The starting design is a 69-residue minibinder that lays a five-stranded sheet against a largely helical face of an anti-sigma factor antagonist from Streptosporangiales. All structures and effects on binding described here are computed by structure prediction, not measured in a laboratory.

Target sequence, possibly a single domain: MNGVHLSGVLPGRTAGAGQAEEDNMTVTPSAPPSDRIVVKLSGGLDSAAAPALREQLIDVLHRGTGVLVLDLSRVLSCDTAGLAVLIGTQRRARLLGTTISLLAPSPVVAKVLRSTGLDRSFSFCAA

Starting binder: NSSEYKTAITIIAESPKGAKLYMYESDEKEEDIEKIVESKGAKKVQGLYEIEEEDGTKITIVIRTEKVN

Backbone model:
């Protein structure tokens, strides 16, 4: 099983902390957060990795960020299932009000995005 | 001059059984292809056309103009 792993996403694990909670605190807006989560993908963006990656990206989106950056610099292959994960993640982000951006697609990924025309449907951020 | 430009269409169909990719070219203008796609119930979101089939298959369509020269 090839592992497309999320990195730089989790601000730490919450081992044993599930019972601690912010109780009835009123949510008061203070300053607009500079909220951006960067997820670095690696390995193959393909049918073998797609189910786990999809689930992991759903979890990231549920953290509630304004921008999700997918760093594609270490993605070595991408097939149609991988494209479907990217499209589905964009769809899900849109429903949650999160902007998704792609960072540094490898030559393989860049070629697939360009040949399919999907490069026009995603935002790309500068490195 | 219709020979200078072509419309490229990419279709990605995703179902529980997997994902499939189809690519076509057409002499029709991009806007005319878009009207056909919209007449089939697709909605344009973030530069993509999306349809969900009755069996749960998700269809994504990308339509773009390519210069042949």
């Amino acid at each position: 099983m090839n592992g497309v792993h999320l990195s730089g996403v989790l601000p730490g694990r919450t081992a044993g902390a599930g019972q601690a909670e912010e109780d009835n605190m009123t949510v008061t807006p203070s300053a607009p957060p500079s909220d951006r989560i960067v997820v670095k993908l690696s390995g193959g963006l393909d049918s073998a990795a797609a189910p786990a990656l999809r689930e992991q990206l759903i979890d990231v989106l549920h953290r509630g960020t304004g921008v999700l950056v997918l760093d594609l610099s270490r993605v070595l292959s991408c097939d149609t299932a991988g494209l479907a994960v990217l499209i589905g993640t964009q769809r899900r982000a849109r429903l949650l009000g999160t902007t998704i951006s792609l960072l540094a697609p490898s030559p393989v990924v860049a070629k697939v995005l360009r040949s399919t025309g999907l490069d026009r449907s995603f935002s790309f951020c500068a490195a | 001059n219709s020979s200078e430009y072509k419309t490229a269409i990419t279709i990605i169909a995703e179902s529980p059984k997997g994902a499939k990719l189809y690519m076509y070219e057409s002499d029709e203008k991009e806007e005319d292809i878009e009207k056909i796609v919209e007449s089939k119930g697709a909605k344009k979101v973030q530069g993509l056309y999306e349809i969900e089939e009755e069996d749960g298959t998700k269809i994504t369509i990308v339509i773009r103009t390519e210069k042949v020269n």

At the centre, binder Ile12, Thr60 and Val62 cover target Leu83, Ile87 and Leu118. Around them, binder Glu14, Glu50 and Glu66 pair with target arginines, while Thr10 and Arg64 hydrogen-bond to the target backbone. Each variant is compared with the parent sequence, the best design up to that point.

The first change is Leu48→Lys, at a strand 4 residue resting on target Ser121. Predicted affinity is far lower, and the model cannot place the binder reliably, so no contacts are available to explain why.

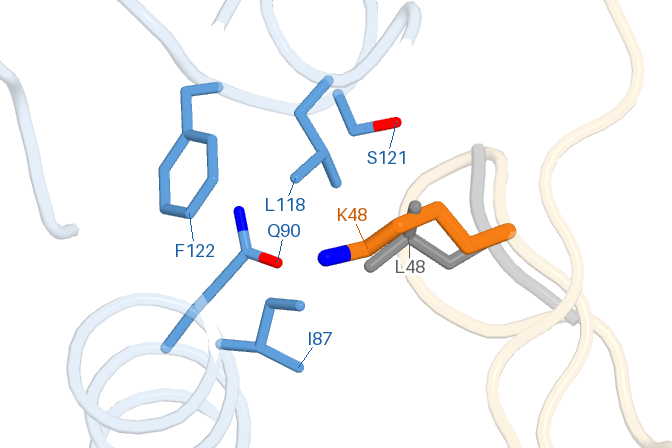
Leu48→Lys overlaid on the parent pose near target Gln90, Leu118 and Ser121, with the old side chain gray, the new one orange and target residues blue. These views use one predicted model apiece and draw its polar contacts as dashes; the description keeps to bonds found in a majority of the models.

Leu21→Thr, Thr60→Tyr and Val62→Gln together replace residues lying against target Thr80, Ile87 and Gly117/Leu118, respectively. The modelled interaction gets much weaker. Thr21 hydrogen-bonds to target Thr80 and Tyr60 stays on Ile87, but Gln62 loses Leu118. The pose shifts, breaking the bonds from binder Gln46 and Glu50 to target Arg94. Larger, polar side chains may fit the centre poorly, although no single change can be blamed.

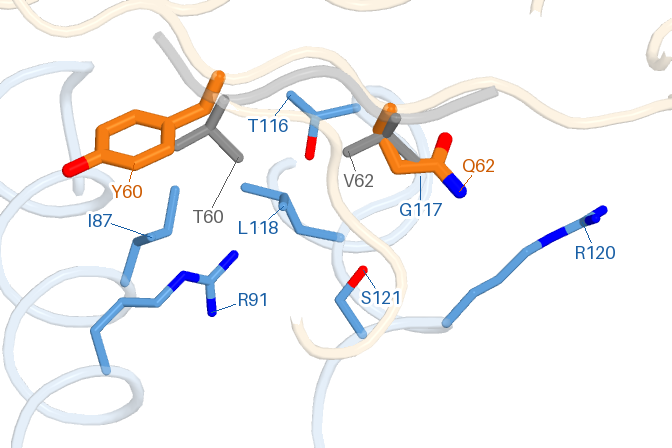
Val62→Gln and Thr60→Tyr near target Ile87, Gly117 and Leu118.

Met23→Glu alters a strand 2 residue that only grazes target Ser115 and Thr116. Predicted binding is essentially unchanged. The glutamate finds no lasting partner, suggesting a peripheral position.

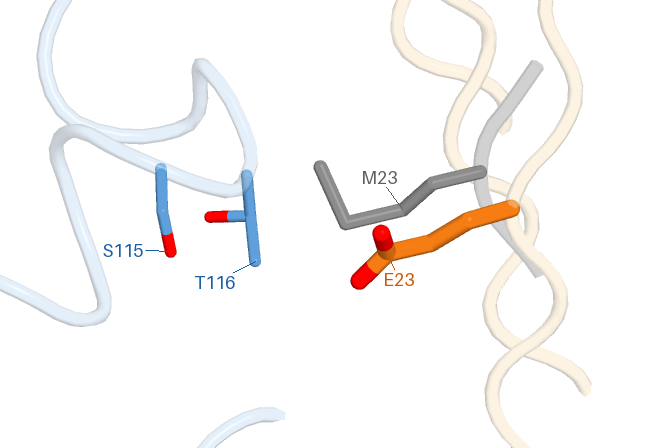
Met23→Glu beside target Ser115 and Thr116.

In strand 1, Ala8→Lys replaces a residue with no stable target contact. Predicted affinity is higher, and Lys8 enters the parent sequence. The lysine makes no stable contact either, so the interface does not explain the gain.

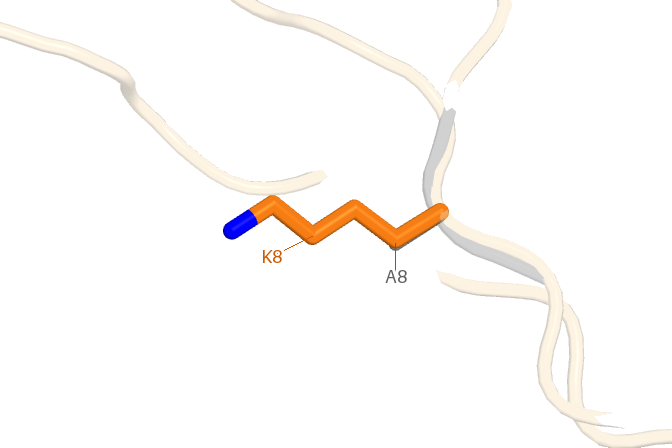
Ala8→Lys, with the old binder overlaid on the new pose and no target residue close enough to draw.

Leu48→Lys returns alongside Lys58→Ile; the old residues touch target Ser121 and Arg91, respectively. The modelled interaction gets stronger, and both changes are kept. In a shifted pose, Lys48 retains target Ser121 and hydrogen-bonds to Gln90, despite the like charge of nearby Arg94. Ile58 still lies against target Arg91, plausibly relieving repulsion there, while binder Ile12 leaves target Leu83. Since Lys48 fared badly alone, its value apparently depends on Ile58, Lys8 or both.

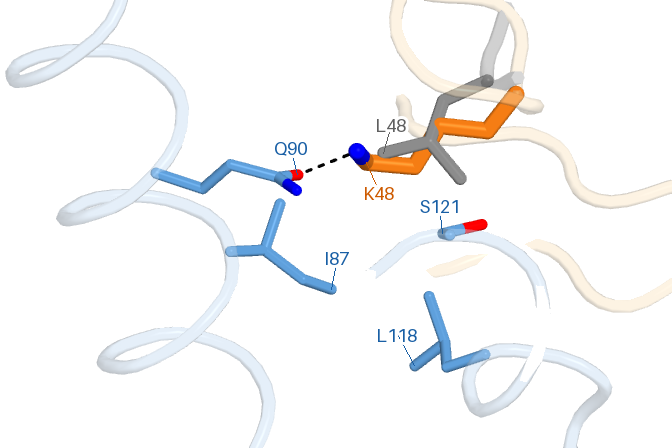
Leu48→Lys near target Ile87, Gln90, Leu118 and Ser121.

Ile51→Leu exchanges isomers at a strand 4 position that makes no regular contact with the target. Predicted affinity stays about level. Leu51 also remains out of the interface, which probably explains the tolerance.

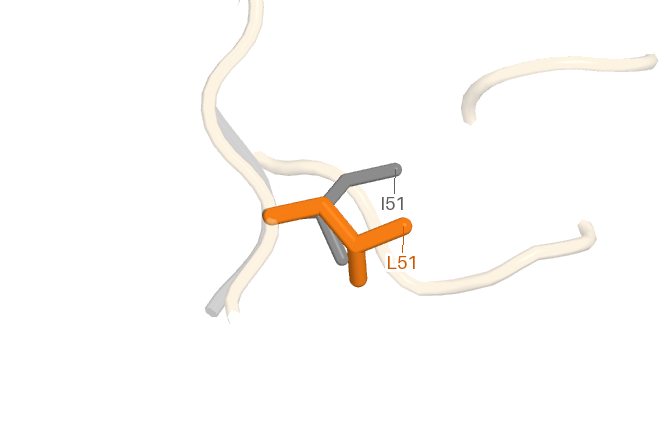
Ile51→Leu, with no target residue close enough to draw.

The next variant combines Thr10→Gln with Lys48→Arg. Thr10 packs against target Thr116 and bonds to its backbone, while Lys48 engages target Gln90 and Ser121. Predicted binding is sharply reduced. Gln10 keeps the packing but loses the hydrogen bond, and Arg48 holds Gln90 but leaves Ser121. Binder Arg64 also moves from target Thr116 to Arg114. Threonine's short reach may suit the backbone bond, though either change could be responsible.

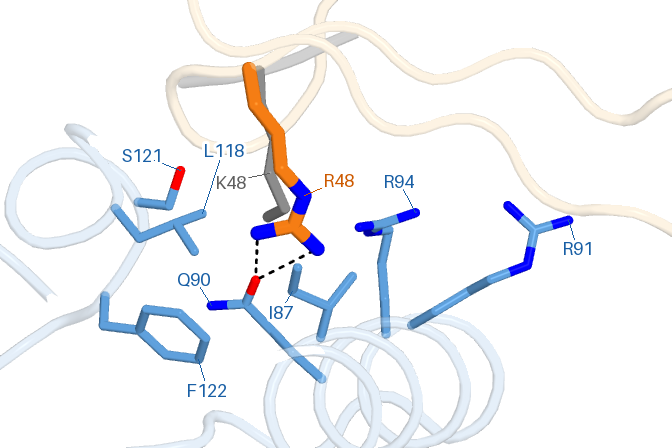
Lys48→Arg near target Gln90, Arg94 and Ser121.

Gln46→Glu modifies a loop residue that lies on target Gln90 and Arg94 and hydrogen-bonds to the latter. Predicted binding is about the same. Glu46 forms a salt bridge with Arg94, and its backbone bonds to target Ser121. An exposed ion pair may offer little over the hydrogen bond it replaces.

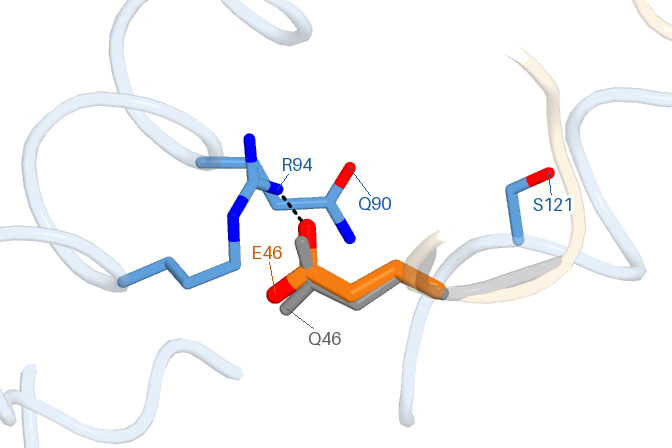
Gln46→Glu beside target Gln90, Arg94 and Ser121.

The reverse substitution in strand 4, Glu50→Gln, neutralises a residue salt-bridged to target Arg94. This variant is far inferior by the score and yields no dependable pose. Because the side chain keeps nearly the same shape, the negative charge is probably what matters.

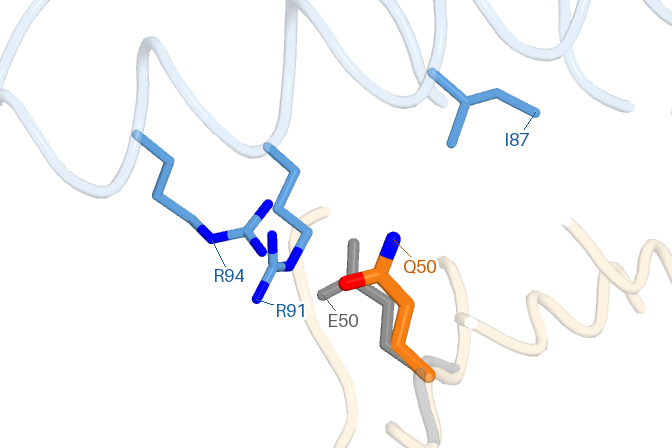
Glu50→Gln overlaid on the parent pose near target Ile87, Arg91 and Arg94.

Gln46→Glu, at the contact with target Gln90 and Arg94, is then paired with Ile51→Leu outside the interface. Predicted affinity again holds steady. Glu46 bridges to target Arg94 and binder Glu50 gains a bridge to Arg91, but two individually neutral changes remain neutral together.

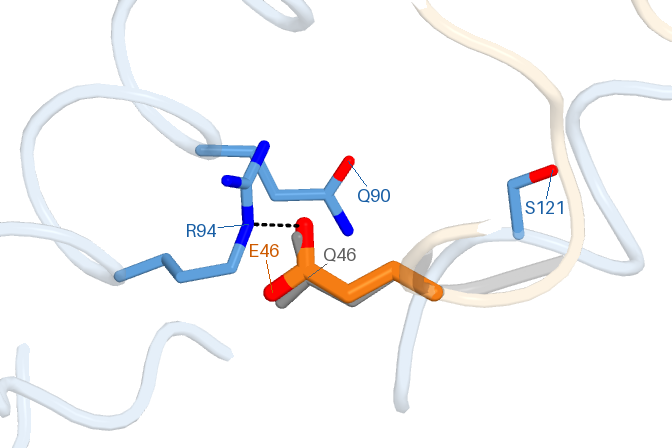
Gln46→Glu with target Gln90, Arg94 and Ser121.

Glu14→Gln, Ala19→Met and Met23→Gln affect strands 1 and 2. Glu14 pairs with target Arg54 and touches Ala84, Ala19 rests on target Thr80, and Met23 brushes target Ser115 and Thr116. The modelled interaction gets far weaker. Met19 reaches target Ala84 and Gln23 bonds to the Ser115 backbone, but the Arg54 salt bridge disappears, as do binder Arg64's bonds to target Ser115 and Thr116. The lost charge pair is a plausible cause, though it is not isolated.

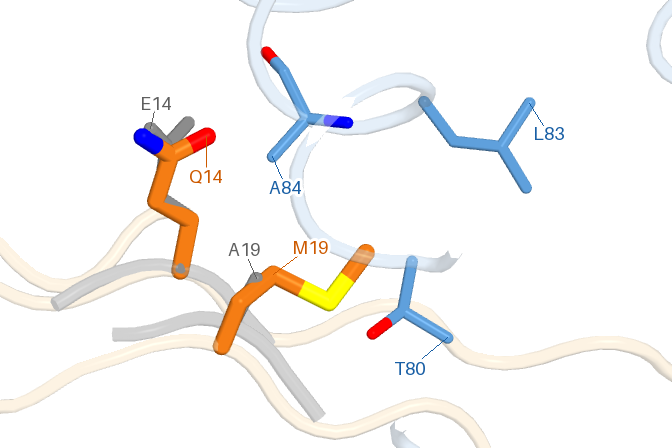
Ala19→Met and Glu14→Gln near target Thr80, Leu83 and Ala84, with the old binder overlaid on the new pose.

Ile12→Met and Gln46→Trp replace a residue on target Ile87 and one on target Gln90 and Arg94. Predicted affinity is lower. Met12 spreads onto target Leu83 and Ala84, while binder Ala19 loses target Thr80. Trp46 keeps only Gln90, so the added packing may not compensate for releasing Arg94.

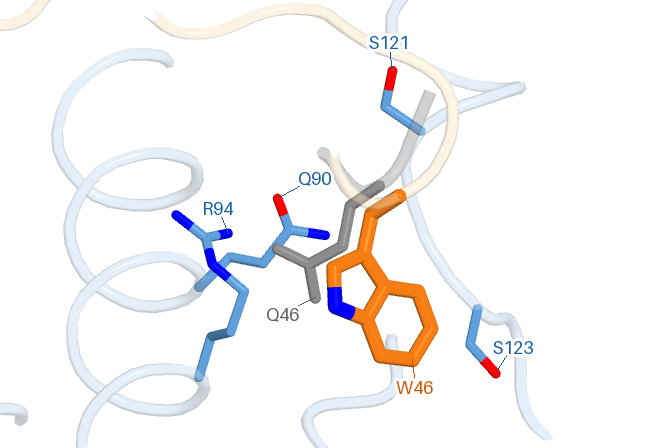
Gln46→Trp near target Gln90, Arg94 and Ser121.

Another variant joins Gln46→Glu with Gly47→Asn and Glu66→Arg. Gln46 bonds to target Arg94, whereas Gly47 and Glu66 now only skim target Ser121 and Arg114, respectively. Predicted binding is improved, and all three changes are carried forward. Glu46 bridges to target Arg94, Asn47 bonds to the target Arg120 backbone, and both bond to target Ser121 through their own backbones. Arg66 has no steady partner. Binder Lys8 gains a bond to target Ser115 and Lys48 reaches Leu118, while Arg64 releases Ser115 and Thr116. As Glu46 alone was neutral, a better-anchored loop through Asn47 is an attractive explanation, but Arg66 may contribute.

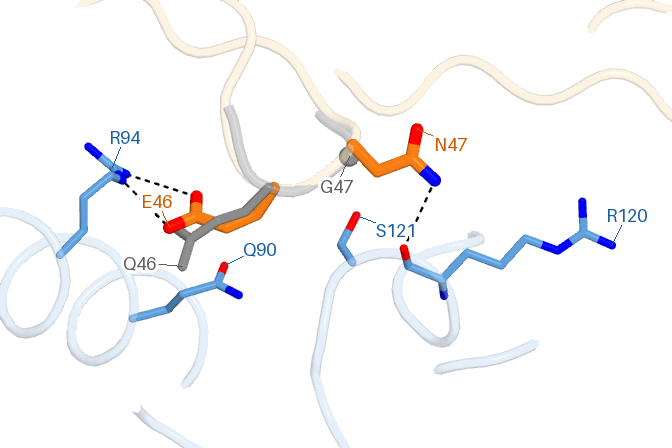
Gln46→Glu and Gly47→Asn beside target Gln90, Arg94, Arg120 and Ser121.

Glu46→Pro alters the loop residue now holding target Gln90, Arg94 and Ser121. Predicted affinity is much lower. Proline barely reaches Arg94 and Ser121, and binder Lys48 loses target Leu118. Lacking both a polar side chain and a backbone NH, proline probably cannot sustain this network.

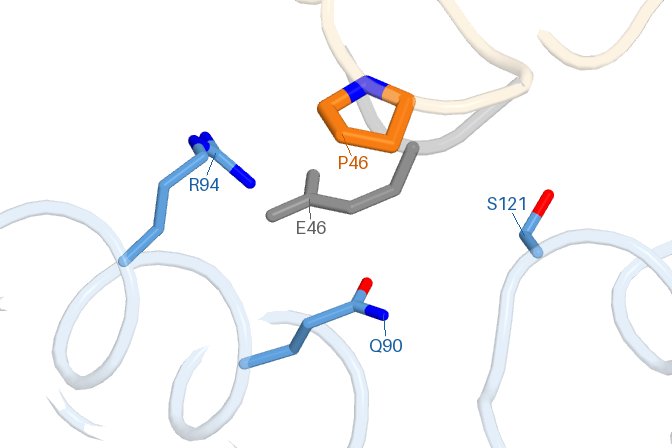
Glu46→Pro near target Gln90, Arg94 and Ser121.

Lys20→Arg concerns a strand 2 residue in marginal contact with target Thr80. The modelled interaction is about as strong as before. Arginine keeps both the charge and the glancing contact, giving little reason for a difference.

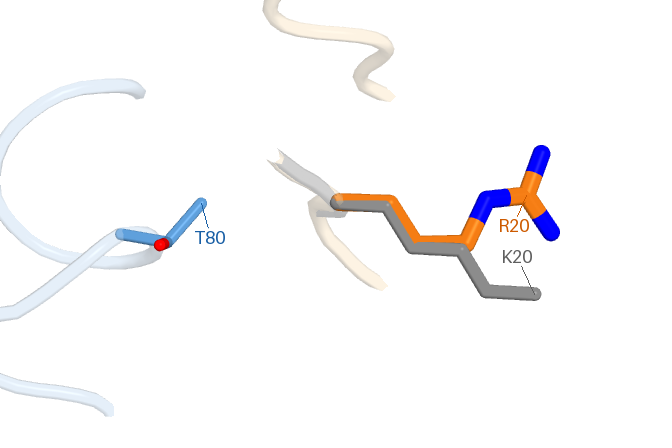
Lys20→Arg near target Thr80, with the old binder overlaid on the new pose.

Glu38→Lys, in the binder's helix and without target contacts, accompanies Glu46→Gly, at the link to target Gln90, Arg94 and Ser121. Predicted binding is greatly reduced. Neither new residue engages the target, and binder Asn47 and Lys48 lose their backbone bond to target Ser121 and their packing on Leu118, respectively. The resemblance to the proline variant implicates position 46, without excluding Lys38.

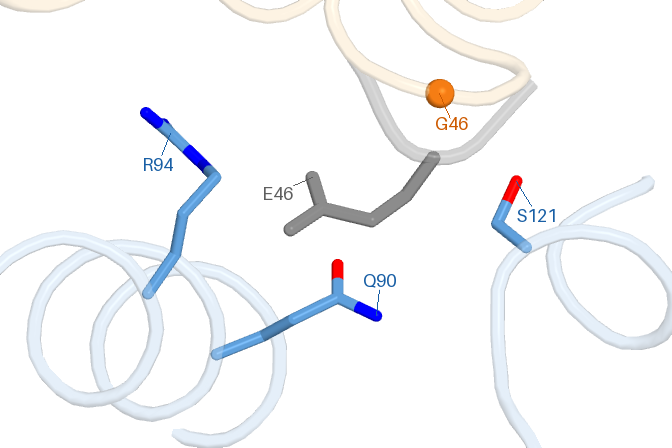
Glu46→Gly near target Gln90, Arg94 and Ser121.

Lys8→Pro and Leu21→Met replace a residue bonded to the target Ser115 backbone and one lying on target Thr80. The result is markedly inferior by the score. Met21 extends to target Thr116, but Pro8 makes no contact, and binder Lys48, Glu50 and Arg64 each lose an interaction. Proline may distort strand 1, although its effect cannot be separated from the methionine's.

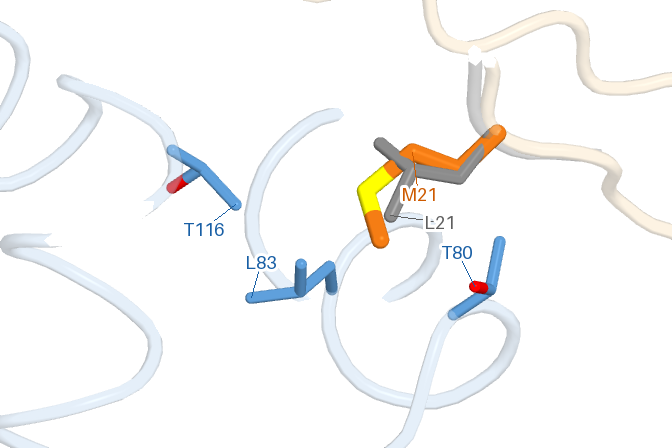
Leu21→Met near target Thr80, Leu83 and Thr116.

Ile12→Phe enlarges the strand 1 residue resting on target Ile87. The modelled interaction gets weaker. The ring also reaches target Leu83, Thr116 and Leu118, but binder Ala19 loses target Thr80 and Lys48 loses Leu118. As with Met12, broader contact seems to come at its neighbours' expense.

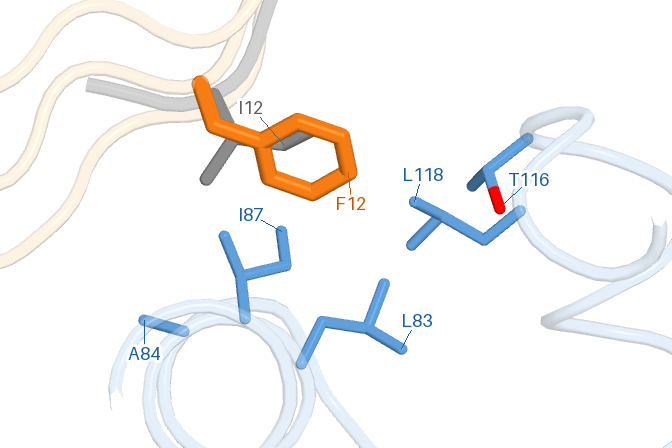
Ile12→Phe among target Leu83, Ile87, Thr116 and Leu118.

The best design overall carries Ala8→Lys, Gln46→Glu, Gly47→Asn, Leu48→Lys, Lys58→Ile and Glu66→Arg. Its predicted affinity is far higher than that of the starting design, and its interface is modelled with confidence.

Final binder: NSSEYKTKITIIAESPKGAKLYMYESDEKEEDIEKIVESKGAKKVENKYEIEEEDGTIITIVIRTRKVN

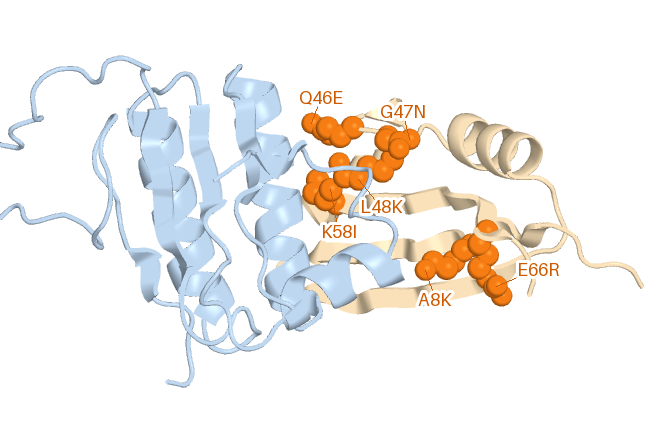
The final complex, with the target pale blue, the binder pale orange and side chains that differ from the start as orange spheres.

For this target, the predictions favor a compact centre, with binder Ile12, Thr60 and Val62 over target Ile87 and Leu118, and Thr10 bonded to the target Thr116 backbone. They favor acidic partners for the surrounding arginines, most clearly binder Glu50 at target Arg91 and Arg94, and probably Glu14 at target Arg54. Binder position 46 suits glutamine or glutamate, either of which can hold target Arg94. Binder Asn47 at target Arg120 and Ser121, Lys48 at target Gln90 and Ile58 at target Arg91 are supported only in combination, while Lys8 helps for uncertain reasons. The predictions argue against neutralising Glu50, enlarging Ile12 or placing proline at position 46, and less directly against bulky or more polar central residues, glycine or tryptophan at 46, and proline in strand 1.